The target was an OB-fold nucleic acid binding domain protein from Burkholderiaceae.

Target sequence: MSEVQTNSQMWAAIDGTLTNDPHRRSPLQRTLRAKLSAIDAKGNEVSVRLITRATSPYYLDMLGFRNGDRVRVIGMMGISVNPVAGNPPHISIDVDSAVRLEGAERTKHTPFERLTERFKFWSTK

Starting binder sequence: MKNETLIIILKNKYETDKNKNVKITSILILIYVDGTIEETETERIIKLSDLEKVKEQDRLNFKKYMLKKLEEALEKAKAQ

Predicted starting complex, target first:
Amino acid sequence: MSEVQTNSQMWAAIDGTLTNDPHRRSPLQRTLRAKLSAIDAKGNEVSVRLITRATSPYYLDMLGFRNGDRVRVIGMMGISVNPVAGNPPHISIDVDSAVRLEGAERTKHTPFERLTERFKFWSTK
Amino acid sequence: MKNETLIIILKNKYETDKNKNVKITSILILIYVDGTIEETETERIIKLSDLEKVKEQDRLNFKKYMLKKLEEALEKAKAQ
């Protein structure tokens, strides 16, 4: 008889549009919440809830985002059954990192340039 | 090139046996702007003692991949 432990993790990266301002649900909670909508060219939508903890290095960046901003979020994805039959599942992301895609003004010291030099190893076999 | 990614999902399943070996089944799902979906599955076997290091490396590699995709999207936007 064999004892095997099984678990799973799901990471996601989504480019989408915020449909509200990131906000706290109460003055005593420091976790930021927002909604993100990703729509493909055929009109299919993926809607996710964003959760950003106060300990995140992207917390202050998230505070500066606004309804209508194009963003890329990366984080751990959670999916739960919708209690209303026939409705799509609830999808959430515990935000690990976030960057605004609109206003493509990049500083000369952007992390992308430095990370691109480091990424060459990942693209090779 | 012709099609930009909209959503990337990395799903890792971890199965640890009695010999402290962990089989990692990784499914990479790409959903493109045109709505097509690509799925790639790979397997790895590692020692349980390396699991947390491997999880962190996988997270960082996933972030590097997404940054590369962002760079590609910005170049396409500039070409217009």

Every structure and effect described here came from a computational prediction, and none was measured.

## Candidate 1: L6F/Y65F/L70F

In the binder's first strand, Leu6 formed a backbone hydrogen bond with target Asp15 and lay against Ala38 and Asp40. In its helix, Leu70 touched target Arg72 and Leu101, while Tyr65 had no steady partner. Compared with the starting design, the three phenylalanines were predicted to preserve affinity and were not kept.

Phe6 retained the backbone bond and met target Ala38 and Ile39, but Phe70 reached only Arg72. The binder shifted, apparently accommodating the rings without benefit.

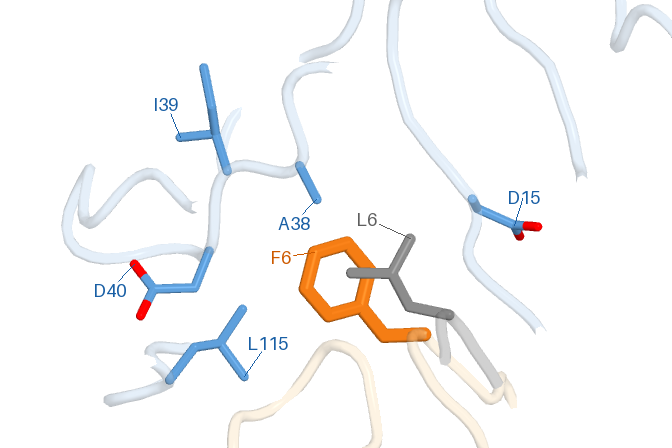
L6F near target Asp15, Ala38, Ile39 and Asp40, with the old binder laid onto the new pose, the old side chain gray, the new one orange and target residues blue. Throughout, dashed lines are the polar contacts of just the one model drawn; the text follows the consensus of the predictions, so the two can differ.

## Candidate 2: Y14T/K63T/E71N

Strand residue Tyr14 rested on target Asn7 and Gln9. In the binder's helix, Lys63 touched target Ile74 and formed a salt bridge with Asp96; Glu71 made no lasting contact. Per the model, these edits probably impaired recognition of the target.

Thr14 still hydrogen-bonded to target Asn7 but lost the ring's packing, and the short, neutral Thr63 lost the salt bridge. Either loss could explain the decline.

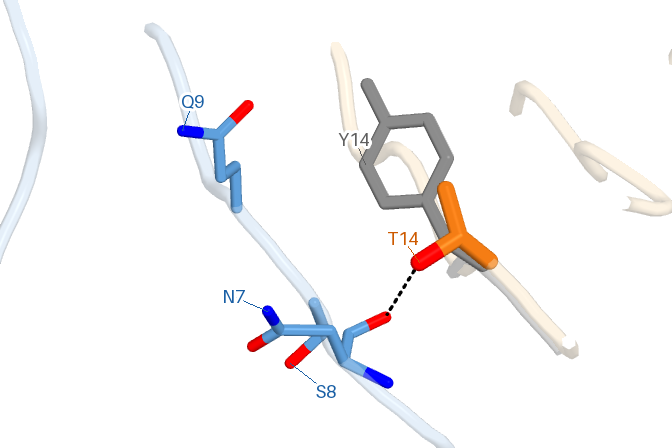
Y14T beside target Asn7, Ser8 and Gln9.

## Candidate 3: I7E/K55L/R59F

Strand residue Ile7 sat against target Ile14 and Val46. From the binder's helix, Lys55 touched target Gln9, and Arg59 lay on target Trp11 while pairing with Asp96. When these edits were introduced, predicted binding declined sharply.

The binder could not be placed reliably. A charged glutamate facing two hydrophobic side chains was a plausible cause, although the helix edits may have contributed.

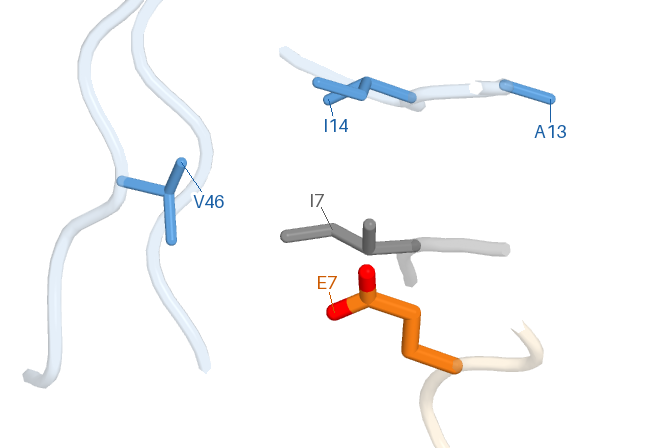
I7E laid onto the earlier pose, near target Ala13, Ile14 and Val46.

## Candidate 4: L6V/I8P/N61D

Binder Leu6 and Ile8 made backbone hydrogen bonds with target Asp15 and Ala13, respectively, while helix residue Asn61 had no regular partner. It would seem that these edits left modelled affinity much lower.

No dependable binding arrangement emerged. Proline lacks an amide hydrogen and can disturb strand pairing, but its effect depends on its surroundings and could not be separated from the other edits.

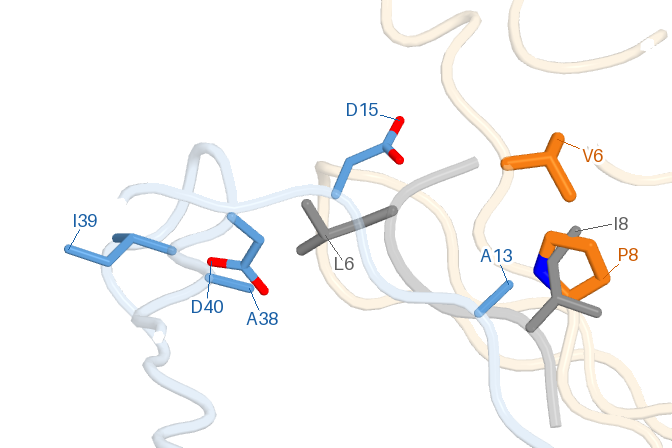
L6V/I8P laid onto the earlier pose, near target Ala13, Asp15, Ala38 and Asp40.

## Candidate 5: I7L/T16Q/M66W

Binder Ile7 touched target Ile14 and Val46, and Thr16 paired with the backbone of target Gln5. Helix residue Met66 covered target Ala13, Arg72 and Ile74. Compared with the best design so far, this candidate was predicted to preserve affinity and was set aside.

In a shifted pose, Leu7 still touched target Ile14, Gln16 kept the backbone bond, and Trp66 covered the same patch as methionine. Keeping most contacts probably explained the tolerance.

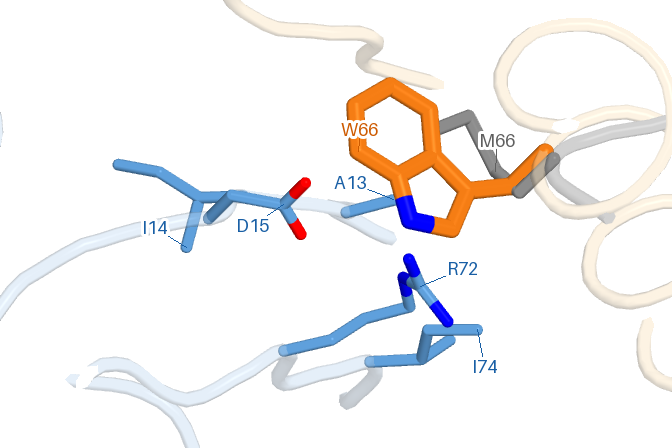
M66W near target Ala13, Arg72 and Ile74, with the old binder laid onto the new pose.

## Candidate 6: M66K/L70V/E71Q

Along the binder's helix, Met66 contacted target Ala13, Arg72 and Ile74, Leu70 met target Arg72 and Leu101, and Glu71 had no steady partner. Per the model, the edits probably impaired recognition.

The binder's position was uncertain. Adding a positive charge and removing a negative one near target Arg72 may have been unfavorable.

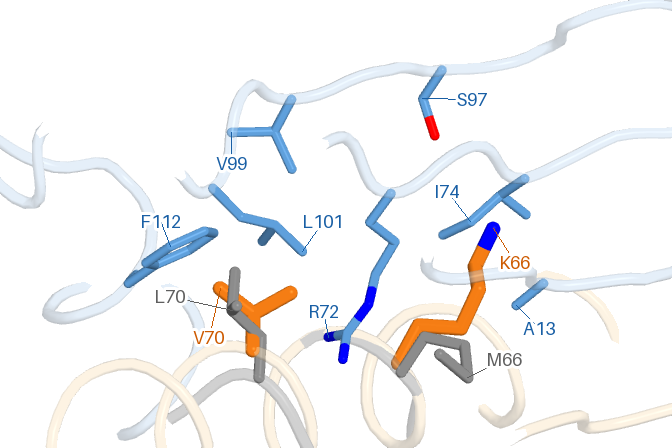
M66K/L70V laid onto the earlier pose, near target Ala13, Arg72, Ile74 and Leu101.

## Candidate 7: T5L/K63V/K64L

Loop residue Thr5 grazed target Asp15. In the binder's helix, Lys63 engaged target Ile74 and Asp96, whereas Lys64 made no consistent contact. When the edits entered the best design so far, computed binding declined.

The new contacts were unresolved. Valine, like threonine in candidate 2, could not form the salt bridge to target Asp96, suggesting a shared cause.

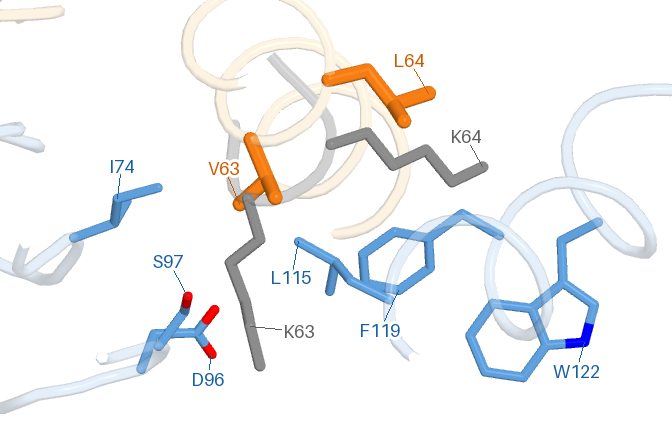
K63V/K64L near target Ile74, Asp96 and Ser97.

## Candidate 8: E4K/L70Y/E71D

Of these binder residues, only Leu70 had steady contacts, with target Arg72 and Leu101; Glu4 lay in a loop and Glu71 in the helix. It would seem that the edits left predicted affinity much higher, and all three were carried forward.

The binder shifted, Tyr70 only brushed target Arg72, and neither Lys4 nor Asp71 found a lasting partner. Binder Met66 also lost its hydrogen bond to Arg72. The contacts did not explain the gain.

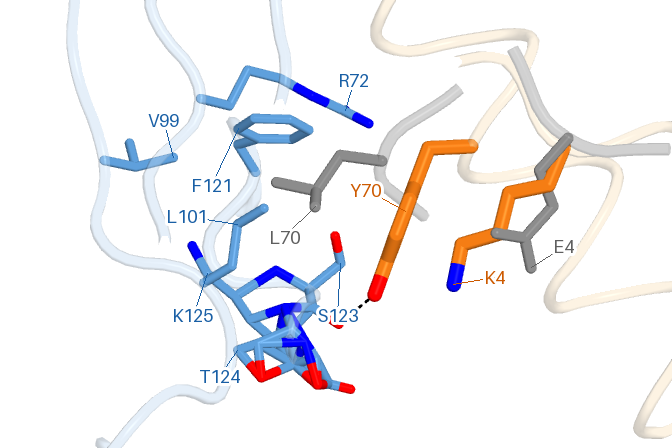
L70Y/E4K, with target residues including Arg72, Val99 and Leu101.

## Candidate 9: M66A/L67N/Y70L

In the binder's helix, Met66 now lay against target Ala13 and Arg72, Tyr70 skimmed Arg72, and Leu67 had no steady contact. Compared with candidate 8, these edits were predicted to enhance affinity, and this became the best design so far.

The pose moved again. Leu70 settled against target Ala13, Asp15 and Arg72, while Arg72 gained a hydrogen bond with binder Asn67 and a salt bridge with binder Asp71. Binder Leu6 lost its backbone bond to Asp15. The small Ala66, which scarcely reached target Ala13, may have let the helix reposition, although no edit was tested alone.

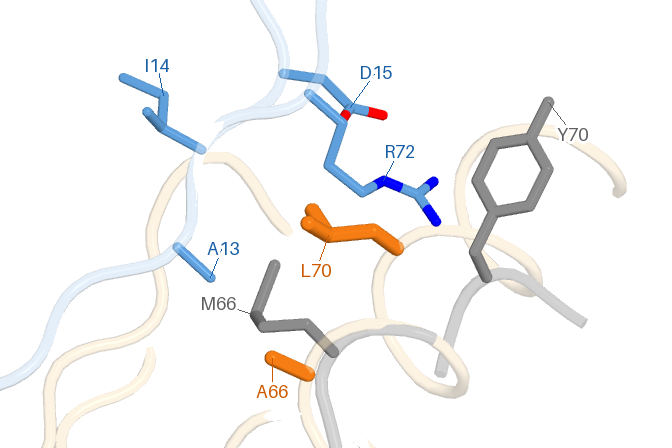
Y70L/M66A near target Ala13, Asp15 and Arg72, with the old binder laid onto the new pose.

## Candidate 10: V33H/N67Y/D71W

Binder loop residue Val33 touched target Asp40 and bonded to the backbone of Ala41, while binder Asn67 and Asp71 held target Arg72. Per the model, these edits probably impaired recognition relative to candidate 9.

All three new residues made only glancing contacts, and binder Leu70 left target Asp15. Losing both polar partners of Arg72 was a likely cost, perhaps compounded by the lost loop bond.

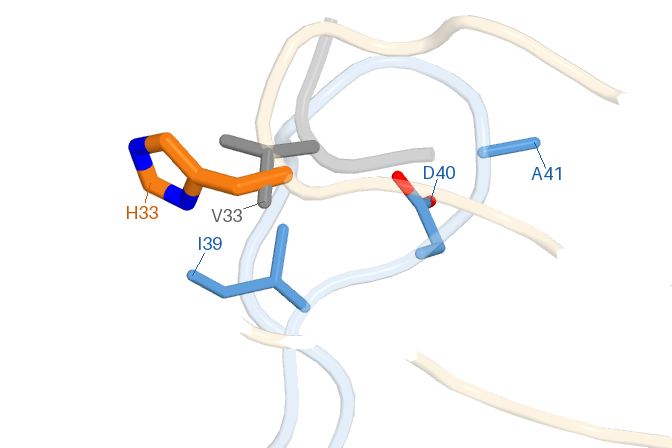
V33H beside target Ile39, Asp40 and Ala41.

## Candidate 11: K4M/K11L/V33G

Strand residue Lys11 lay against target Met10. In the binder's loops, Val33 met target Asp40 and Ala41, and Lys4 had no steady partner. When these edits were introduced, predicted binding held steady, so candidate 9 stood.

Leu11 still touched target Met10, Gly33 kept the backbone bond to target Ala41, and Met4 remained unengaged. The valine side chain therefore seemed dispensable.

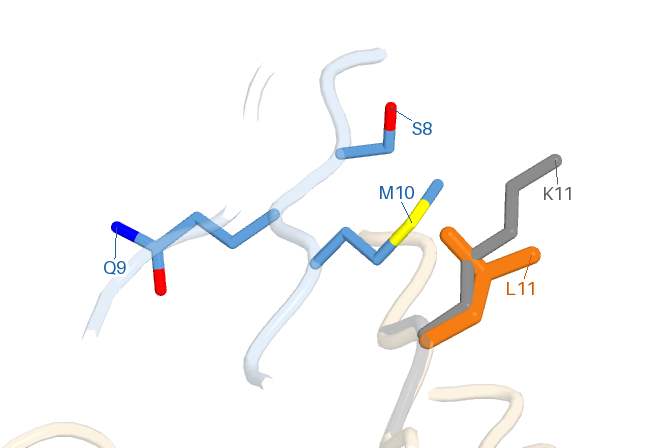
K11L beside target Ser8, Gln9 and Met10.

## Candidate 12: K11L/F62H/L74R

Binder Lys11 touched target Met10. In the helix, Phe62 covered target Trp11, Ala12, Ala13 and Ile74, while binder Leu74 grazed target Asp15 and Arg72. It would seem that the edits left computed affinity lower.

His62 reached only target Trp11, and binder Arg74 met target Leu101. Leu11 kept its contact and had been tolerated in candidate 11. The likeliest explanation was that the smaller, more polar histidine covered the hydrophobic patch poorly, though L74R could not be excluded.

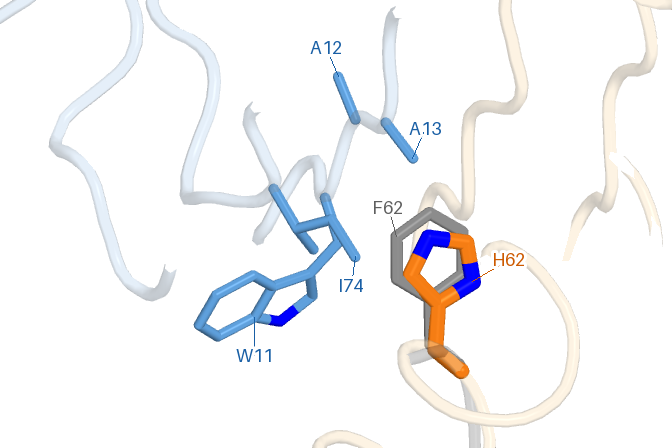
F62H beside target Trp11, Ala12, Ala13 and Ile74.

## Candidate 13: T5S/I8P/V33P

Binder Ile8 and Val33 made backbone bonds with target Ala13 and Ala41, respectively, and Thr5 now had no regular contact. Compared with the best design so far, these edits were predicted to preserve affinity and were not adopted.

Pro8 lay against target Ala13 and kept a backbone bond, presumably through its carbonyl. Pro33 lost its bond, but binder Ser5 and Lys4 gained hydrogen bonds to the target backbone at Asp15 and Ala41, possibly compensating. Proline at position 8 was thus tolerable here, so the decline in candidate 4 may have depended on its other edits or the earlier pose.

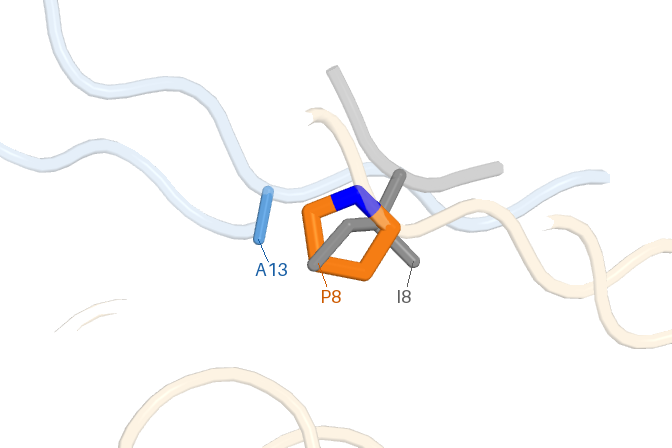
I8P beside target Ala13.

## Candidate 14: L10M/T16Y/R59W

Strand residues Leu10 and Thr16 paired with the target backbone at Trp11 and Gln5, while binder Arg59 engaged target Trp11 and Asp96. Per the model, the edits probably left recognition intact, and they were not retained.

Met10 and Tyr16 kept their backbone bonds and added packing. Trp59 spread over target Trp11, Ile74, Gly75 and Asp96, which may have offset the lost salt bridge.

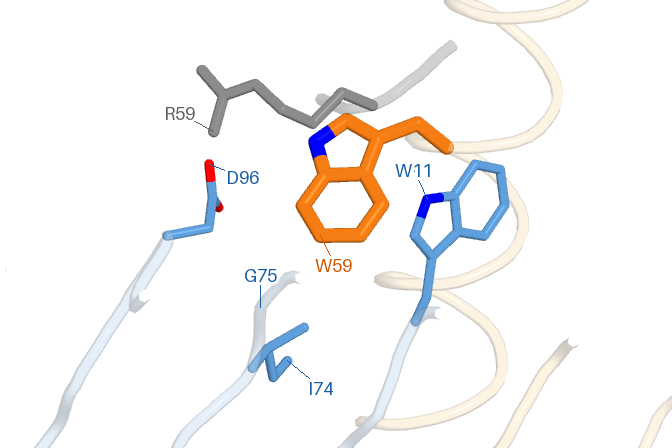
R59W beside target Trp11, Ile74, Gly75 and Asp96.

## Candidate 15: K13T/V33K/N67S

Strand residue Lys13 touched target Thr6, binder Val33 met target Asp40 and Ala41, and binder Asn67 hydrogen-bonded to target Arg72. When these edits were introduced, modelled binding held steady, leaving candidate 9 in place.

Thr13 hydrogen-bonded to target Ser8, and Lys33 preserved the loop's backbone bond. Ser67 hardly reached target Arg72, suggesting that the asparagine's hydrogen bond was not essential.

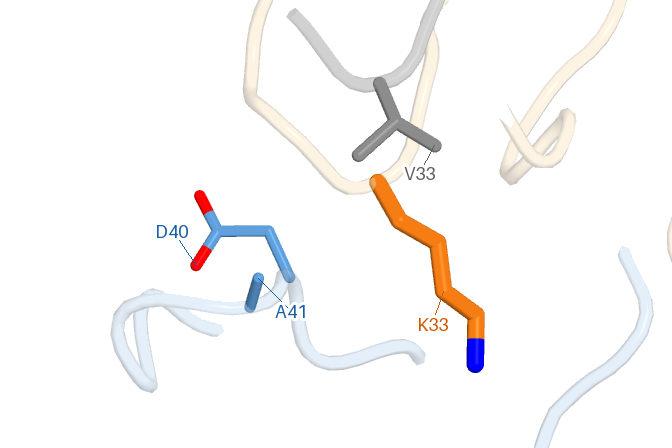
V33K beside target Asp40 and Ala41.

## Candidate 16: I7V/K63R/D71E

Binder Ile7 contacted target Ile14 and Val46, while binder Lys63 and Asp71 formed salt bridges with target Asp96 and Arg72, respectively. It would seem that these edits left predicted affinity where it was, and none was carried forward.

Val7 still touched target Ile14, and Arg63 and Glu71 maintained both bridges, although binder Asn67 lost its hydrogen bond. Conserving charge and hydrophobic character apparently sufficed.

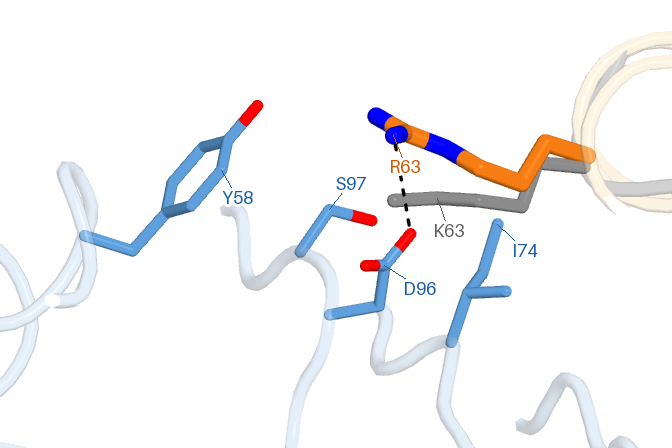
K63R near target Tyr58, Ile74, Asp96 and Ser97.

## Candidate 17: I8T/D34N/D71E

Binder Ile8 paired with the backbone of target Ala13, loop residue Asp34 brushed target Ala41, and Asp71 bridged to target Arg72. Compared with the best design so far, these edits were predicted to reduce affinity.

Thr8 kept the backbone bond and Glu71 the salt bridge, while Asn34 had no steady contact and binder Ile9 moved from target Met77 to Met10. Candidate 16 had tolerated D71E, which pointed toward I8T or D34N, but the contacts offered no clear cause.

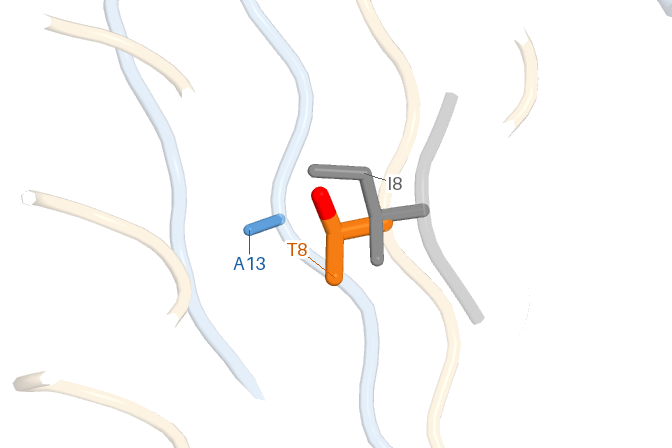
I8T beside target Ala13.

## The final design

Candidate 9 was the best overall, with predicted binding far better than that of the starting design. Its net edits were E4K/M66A/L67N/E71D, position 70 having returned to leucine.

Final binder sequence: MKNKTLIIILKNKYETDKNKNVKITSILILIYVDGTIEETETERIIKLSDLEKVKEQDRLNFKKYANKKLDEALEKAKAQ

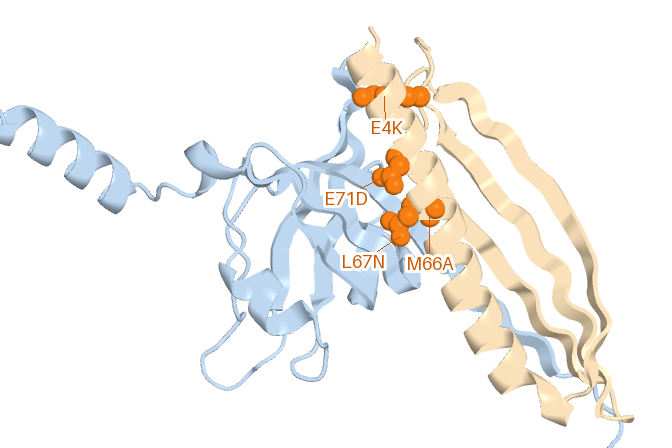
The whole final complex, with the target pale blue, the binder pale orange and side chains that differ from the start shown as orange spheres.

The predictions favored a binder whose first strand paired, through the backbone at positions 8, 10, 12, 14 and 16, with the target strand from Ala13 back to Gln5. Along it, they favored a hydrophobic residue at position 7, facing target Ile14, and tyrosine at 14, over target Asn7 and Gln9. Binder positions 11 and 16 accepted different side chains, as did loop position 33 in most candidates.

On the binder's helix, they favored phenylalanine at 62 for the patch around target Trp11 and Ile74, and lysine or arginine at 63 for target Asp96. Either arginine or tryptophan at 59 could cover target Trp11. Around target Arg72, the preferred combination was alanine at 66, a small polar residue at 67, leucine at 70 and an acidic residue at 71.

Because edits always came in groups, these preferences remained inferences, as did the features to avoid: a negative charge at binder position 7, a smaller polar ring at 62, a short neutral residue at 63, lysine at 66, and bulky aromatics replacing both polar partners of target Arg72.